# Editing a minibinder against a Deinococcus DUF11 protein

The target is a DUF11 domain-containing protein from Deinococcus, possibly just one domain of it. Its binding site lies mostly on β-strands, where hydrophobic side chains sit beside backbone groups available for hydrogen bonding.

Target sequence: MLRSVALTLLCSFAALAEAPAVRVELSSMLVERDPKTQREVLKPPQAVRPGDVMLWTAKVINSSKADAQSVRLTIPVPKQTKYLAGTASILVLNSVKVIPQFSFDGGQHFATEPLKKRVLVYEGNRQVEKEVVVSPSEYTHIQWILPKLAAQSQVEATVRTQVR

Starting binder, 66 residues: MKKEIEPLIPEDIKNYVRVYQEGDKVFIEKGEDVQLILIVPYSDGSTEYFFQKKGKILALRVRLKD

The two are predicted to dock like this:
């Protein structure tokens, strides 16, 4: 009787142990072009040089039995690099397109392209405020808002940056 | 007014990140070498934040207080 009760409690405790619900893996690879075949080859990043292209891969994994809602994934653009325009992936989750958003102010504000900012310019002797389109080279962060990451699923987002 | 939130996480992340609550908003104070990578809101009202520093990812789960 006492041993059967203890076994029941152990089974109950084991059933309550859960793995982390959602997690992220962020990695980078050096992108090289084989001059003979014109194919791209991915290599581990080692000594990078100005002009080198890096591929950033963020994988979001939901290993739980429940859907995850409104998950925000952010890839920072390293300061010594610039975002390569058009390379942030468009994701498809449950037949919904997820369009990347961008920030040029350190991740404080995000918007879809084209991004705009207000600048002071001179028109004759006066300073006036004008709205200008932000160059993708000024982007500091890329973000995806995942409306739903299904149970037992994962998604992968990619972006390229170039060393300045 | 901001209140520092006591997360249910390993003590080592408190050396890199501080989390404050103001009303229904969360404010995160962190160094420039710490990047916020993933935000996961949960149905129990908590939110989990994933940070990267020097290639390592650390997580912090936070619940807003009344």
């Amino acid at each position: 009787m006492l041993r059967s009760v203890a076994l029941t409690l152990l089974c109950s405790f084991a059933a309550l142990a859960e793995a982390p619900a959602v997690r992220v893996e962020l990695s980078s690879m050096l992108v090289e072009r084989d001059p003979k075949t014109q194919r791209e080859v991915l290599k581990p990043p080692q000594a990078v040089r100005p002009g080198d292209v890096m591929l950033w891969t963020a994988k979001v994994i939901n290993s739980s039995k429940a859907d995850a809602q409104s998950v925000r994934l952010t890839i920072p653009v390293p300061k010594q690099t610039k975002y390569l325009a058009g390379t942030a992936s468009i994701l498809v989750l449950n037949s919904v397109k997820v369009i990347p958003q961008f920030s040029f102010d350190g991740g404080q504000h995000f918007a879809t392209e084209p991004l705009k900012k207000r600048v002071l310019v001179y028109e004759g002797n006066r300073q006036v405020e004008k709205e200008v389109v932000v160059s993708p080279s000024e982007y500091t962060h890329i973000q995806w808002i995942l409306p739903k990451l299904a149970a037992q699923s994962q998604v992968e987002a990619t972006v390229r940056t170039q060393v300045r | 007014m901001k209140k520092e939130i006591e997360p249910l996480i390993p003590e080592d992340i408190k050396n890199y990140v501080r989390v404050y609550q103001e009303g229904d908003k969360v404010f995160i104070e962190k160094g420039e070498d710490v990047q916020l990578i993933l935000i996961v809101p949960y149905s129990d009202g908590s939110t989990e934040y994933f940070f990267q520093k020097k290639g390592k990812i650390l997580a912090l789960r936070v619940r807003l207080k009344d």

All structures and binding effects described here were computed, and none was measured.

In the starting model, the binder's fourth strand paired with the target through backbone hydrogen bonds, from binder Ile37 to target Thr74 and from binder Ile39 to target Arg72. Binder Glu32 formed a salt bridge with target Lys79. Each round edited the binder and compared the result with the incumbent, the best design up to that point.

## The fourth strand and its neighbours

Round 1 tried Gln35Thr/Ile37Glu, and the modelled interface deteriorated sharply. Binder Gln35 had rested against target Pro76, and Ile37 against target Val24 and Pro76. The variant could not be placed reliably. A carboxylate is costly to bury among nonpolar groups, making Glu37 a plausible cause, though the edits were not tested apart.

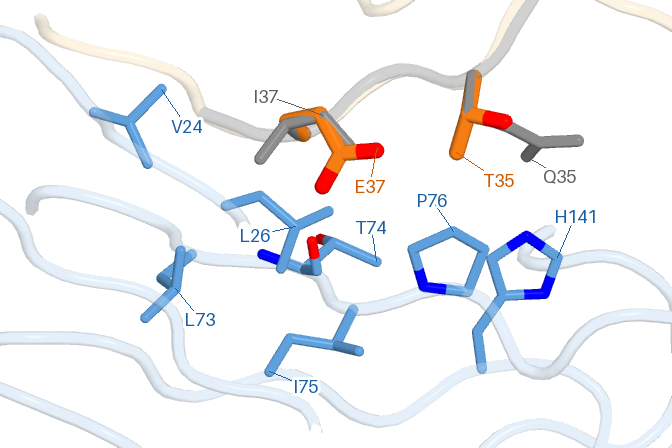
Ile37Glu and Gln35Thr near target Val24, Thr74 and Pro76, with old side chains gray, new ones orange and target residues blue. Throughout, dashed lines are the polar contacts of just the one model drawn; the discussion ignores those that don't recur across predictions.

With Leu38Phe/Ile39Phe/Phe50Met in round 2, the modelled interface deteriorated greatly, leaving no dependable binding arrangement. Binder Leu38 had nestled among target Val24, Val60, Val71 and Leu73, while Phe50 covered target Arg23 and Val24. A rigid ring may not fit where leucine did, and methionine offers less flat surface than phenylalanine. Phe39 also added bulk on the pairing strand.

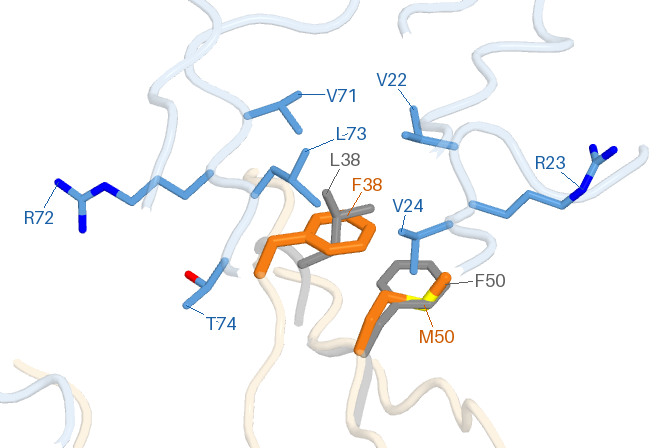
Leu38Phe and Phe50Met beside target Arg23, Val24, Val71 and Leu73.

Ile37Tyr/Gln52Leu came in round 3 and brought a large deterioration of the modelled interface. Binder Gln52 had only grazed target Leu26, whereas Ile37 supplied both packing and strand pairing. The variant's placement was uncertain. Tyrosine may have been too large for the space between target Val24 and Pro76.

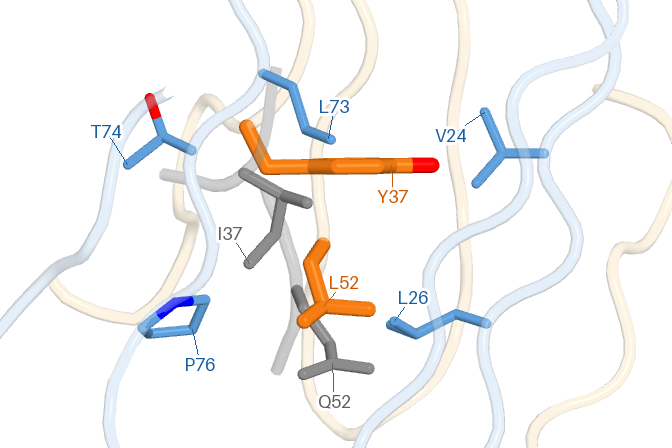
Ile37Tyr and Gln52Leu near target Val24, Leu26 and Pro76.

Round 4 combined Leu36Arg/Leu38Phe, and the modelled interface deteriorated severely. Binder Leu36 had made only slight contact with target Thr74, and the new contacts could not be assigned with confidence. Crowding by Phe38 would fit both this result and round 2, although the added charge at 36 could also have contributed.

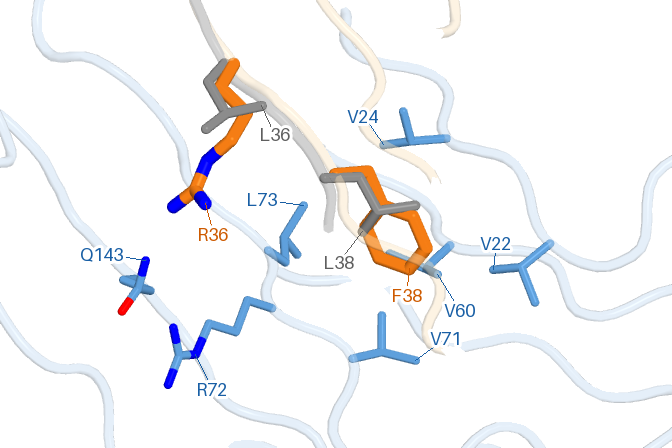
Leu38Phe and Leu36Arg with target Val24, Val60, Val71 and Leu73.

Under Val40Ala/Tyr42Asp, in round 5, the modelled interface deteriorated steeply. Binder Val40 had sat against target Val22 and Val71, and Tyr42 had brushed target Ala21 and Val22. No trustworthy complex emerged. Both edits removed nonpolar surface and introduced residues less inclined to form strands, so packing and strand stability may have suffered together.

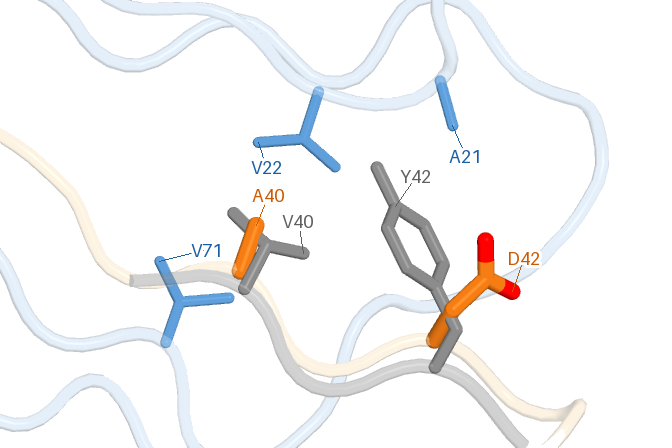
Val40Ala and Tyr42Asp beside target Ala21, Val22 and Val71.

Round 6 introduced Leu38Phe/Glu48Pro/Ile57Leu. The modelled interface deteriorated by a wide margin, again without a settled placement. Binder Glu48 had lightly met target Val22, and Ile57 had leaned on target Val24. Phe38 was once more a suspect, but proline lacks a backbone NH and could have disrupted the fifth strand.

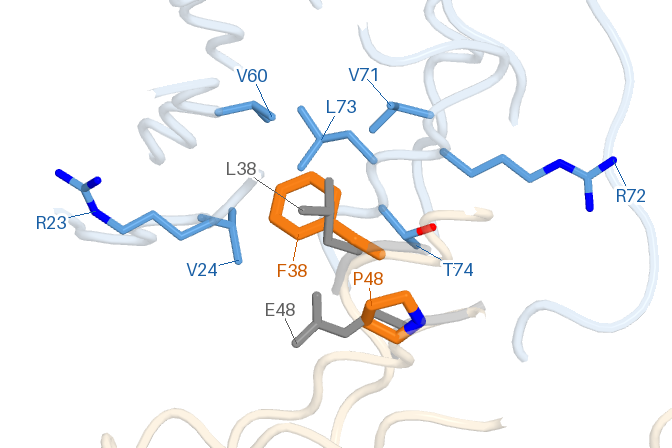
Leu38Phe and Glu48Pro near target Val24, Val60, Val71 and Leu73.

## Across from target Arg72

Round 7 tested Gly23Asp/Ile39Thr, and the modelled interface improved, making this the incumbent. Binder position 23, in a loop, had no consistent target contact before or after. Thr39 kept the backbone hydrogen bond to target Arg72 as the binder shifted. Threonine is β-branched like isoleucine, so it suits a strand, and its smaller, polar side chain may sit more comfortably beside arginine. Asp23 may also have contributed indirectly.

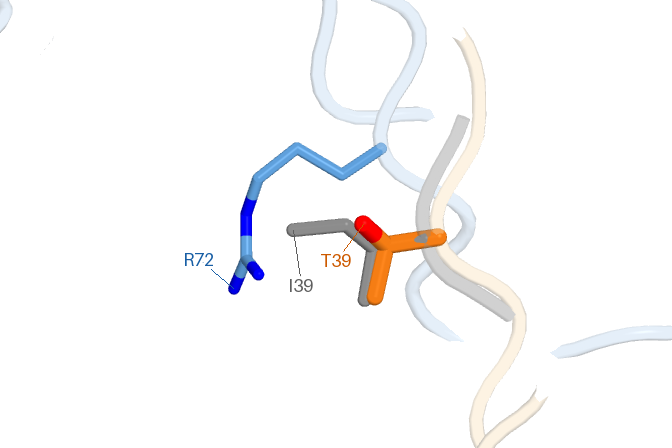
Ile39Thr beside target Arg72.

After Gln35Glu/Thr39Ile in round 8, the modelled interface deteriorated. Binder Glu35 still met target Pro76. The restored Ile39 kept its backbone bond and added side-chain contact with target Arg72, but the binder moved and its Leu38 lost touch with target Arg23. The result is consistent with a preference for threonine, though the new charge at 35 prevents a clean comparison.

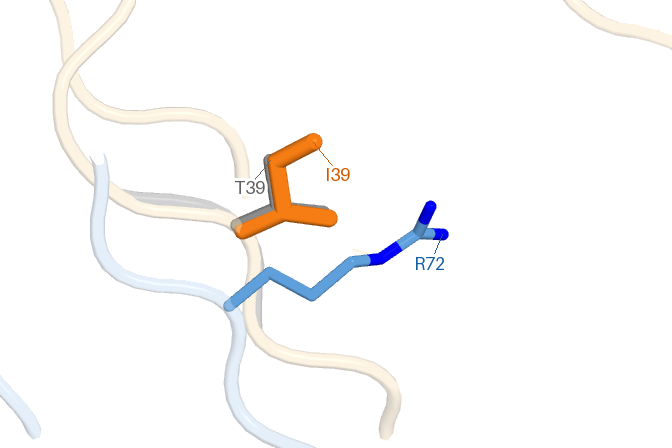
Thr39Ile next to target Arg72.

Thr39Pro/Ile57Val followed in round 9, and the modelled interface deteriorated drastically. No reliable placement remained. Proline cannot donate a backbone hydrogen bond and tends to distort strands, so it probably upset the pairing with target Arg72. Shortening binder Ile57 may also have reduced its reach toward target Val24.

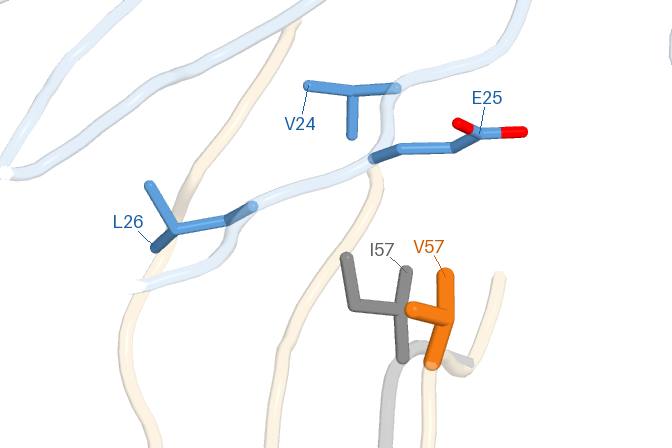
Ile57Val near target Val24, Glu25 and Leu26.

## The rim and the hydrophobic centre

Round 10 made the edits Glu48Asp/Arg63Lys. The modelled interface improved, and the variant became the incumbent. Binder Glu48 had skimmed target Pro20 and Val22, while the shorter Asp48 skimmed only Pro20. Neither residue at binder position 63 held a target contact. Both charges were conserved and the binder shifted, but the contacts do not explain the gain.

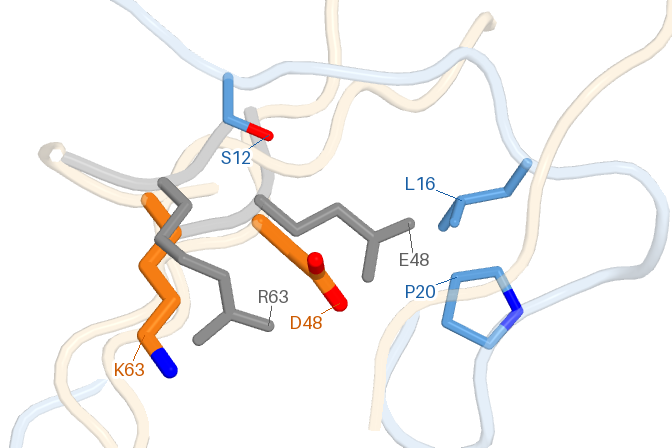
Arg63Lys and Glu48Asp with target Ser12, Leu16 and Pro20.

Val19Ile/Glu22Asp, in round 11, left the modelled interface essentially unchanged, and the incumbent stayed. Both edits were conservative, and both lay on the binder's second strand, with no lasting target contact before or after.

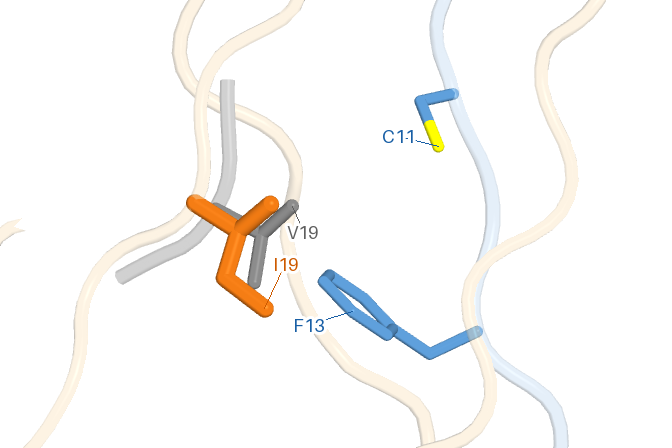
Val19Ile with target Cys11 and Phe13.

In round 12, Leu38Gln/Val62Thr made the modelled interface deteriorate heavily. Binder Leu38 had contacted target Arg23, Val24, Val60, Val71 and Leu73. Gln38 instead hydrogen-bonded to the backbone of target Leu26, with the binder in a different orientation. Binder position 62 stayed clear of the target. The polar amide was probably a poor substitute for leucine in that hydrophobic patch.

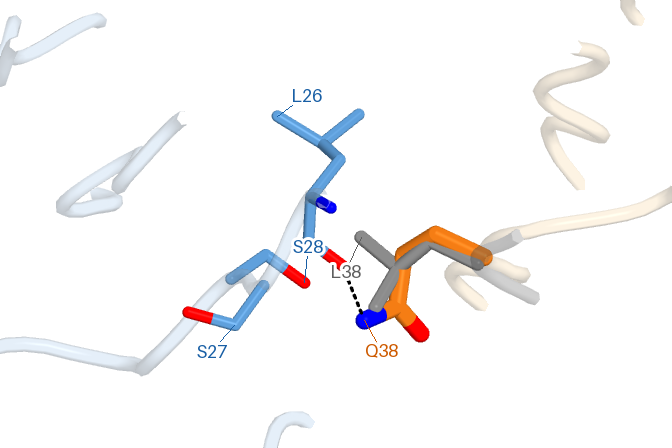
Leu38Gln near target Leu26, Ser27 and Ser28.

## The flanking strands

Round 13 brought Leu8Glu/Glu22Ile/Gln52Phe, and the modelled interface held about level, so the incumbent was retained. Binder Phe52 settled against target Leu26, which glutamine had only brushed. Binder Glu8 grazed target Leu7, and Ile22 made no stable contact. Elsewhere, binder Gln35 gained a hydrogen bond to target His141 while Ile37 left target Pro76. These gains and losses may have cancelled.

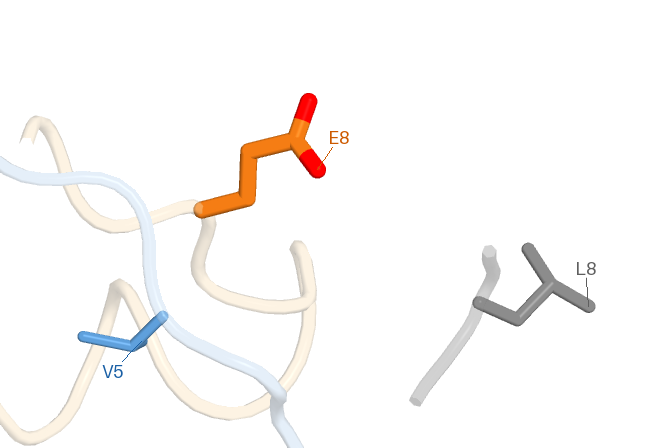
Leu8Glu with target Val5.

With Lys3Ala/Phe27Tyr/Gln52Phe in round 14, the modelled interface improved, and these edits were carried forward. Binder positions 3 and 27 remained away from the target, but Phe52 now lay against both target Leu26 and Trp56, nonpolar partners suited to an aromatic ring. The shifted binder also brought Leu8 onto target Pro20, while Ile37 left target Pro76. Phe52 is the most direct explanation, though round 13 suggests that any benefit depends on the accompanying residues.

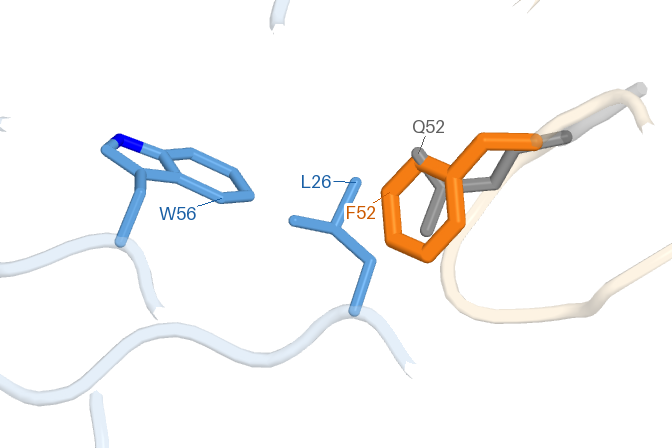
Gln52Phe beside target Leu26 and Trp56.

Round 15 tried Pro7Val/Leu64Phe, and the modelled interface deteriorated. The binder shifted, yet neither position held a target contact before or after, so the contacts offer no explanation.

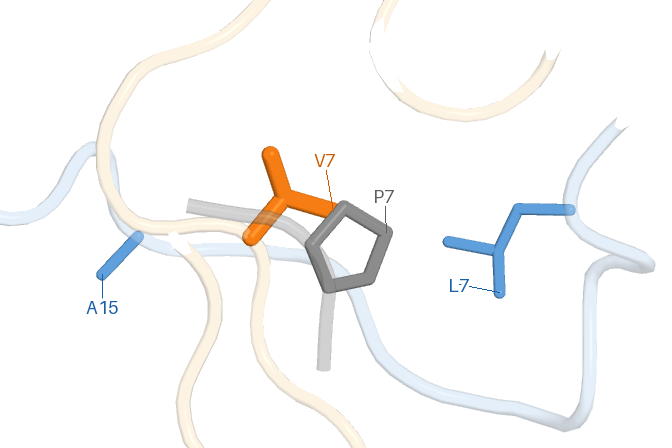
Pro7Val with target Leu7 and Ala15.

For Glu6Tyr/Asp48Lys in round 16, the deterioration of the modelled interface was large. Binder Tyr6, like the glutamate, had no regular target partner. Lys48 grazed target Val22 instead of Pro20, and binder Leu8 and Phe50 both lost their packing against target Pro20. The long, oppositely charged lysine may have disturbed this corner, although Tyr6 could have affected nearby Leu8.

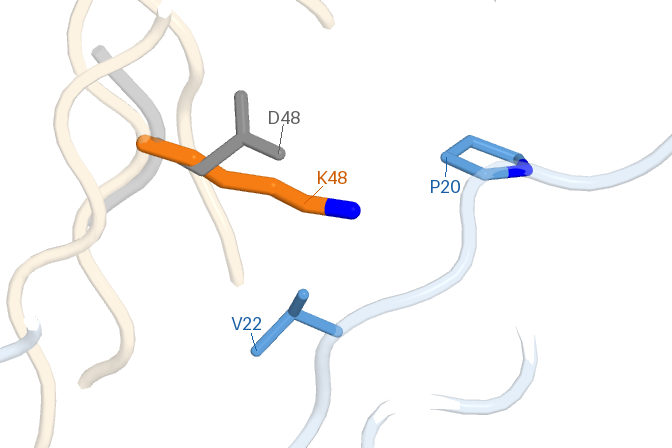
Asp48Lys near target Pro20 and Val22.

Leu8Glu/Tyr20Phe was tested in round 17, where the modelled interface deteriorated. Binder Glu8 gave up leucine's contact with target Pro20, and binder position 20 stayed off the interface. Binder Ile57 regained contact with target Val24. The same Leu8Glu edit had been part of a neutral result in round 13, perhaps because Leu8 then had no contact to lose.

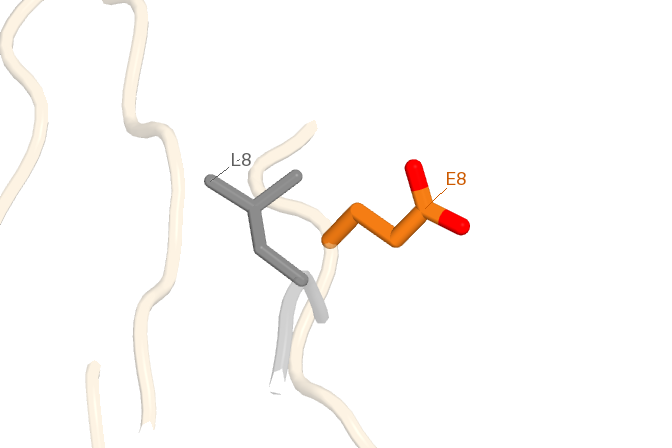
Leu8Glu on the binder's first strand.

Round 18 paired Pro7Val/Asp12Asn, and the modelled interface deteriorated. Binder Val7 newly brushed target Leu16, and position 12 made no persistent contact. The salt bridge between binder Glu32 and target Lys79 disappeared. Since Pro7Val also featured in round 15, proline may help shape this part of the binder, but it was never changed alone.

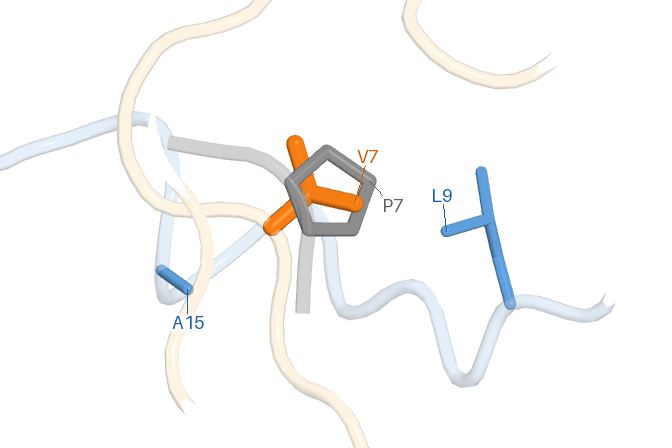
Pro7Val with target Leu9 and Ala15.

## The whole interface

The best design was the incumbent from round 14, carrying Lys3Ala/Gly23Asp/Phe27Tyr/Ile39Thr/Glu48Asp/Gln52Phe/Arg63Lys. Its modelled interface was confidently predicted and greatly improved over the start.

Final binder: MKAEIEPLIPEDIKNYVRVYQEDDKVYIEKGEDVQLILTVPYSDGSTDYFFFKKGKILALRVKLKD

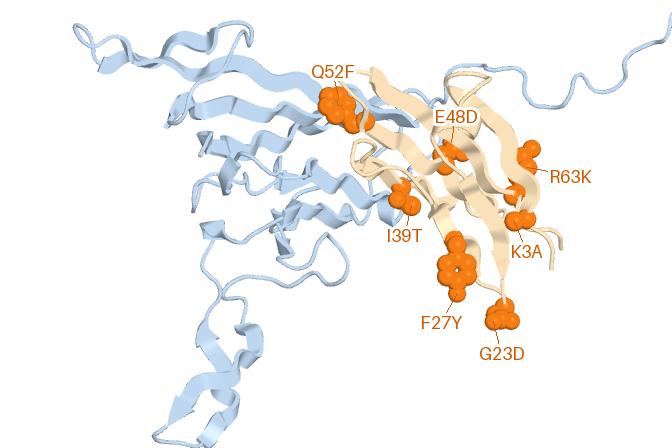
The whole final complex, with the target pale blue, the binder pale orange and side chains differing from the start as orange spheres.

Because edits always came in groups, individual preferences remain inferences. The predictions favor a binder strand that pairs with target Arg72 and Thr74 and presents medium-sized aliphatic side chains: Ile37 against target Val24 and Leu26, Leu38 among target Val24, Val60, Val71 and Leu73, and Val40 against target Val22 and Val71. At binder position 39, they lean toward small, β-branched threonine.

Around that strand, the predictions favor aromatic rings, with binder Phe50 over target Pro20, Arg23 and Val24, and Phe52 against target Leu26 and Trp56. The favored design also kept nonpolar Leu8 on target Pro20, a short acid at 48, Pro7, and the Glu32 salt bridge to target Lys79. The predictions argue against rings or strongly polar side chains at binder positions 37 and 38, shrinking Val40, proline at 39 or 48, and lysine at 48.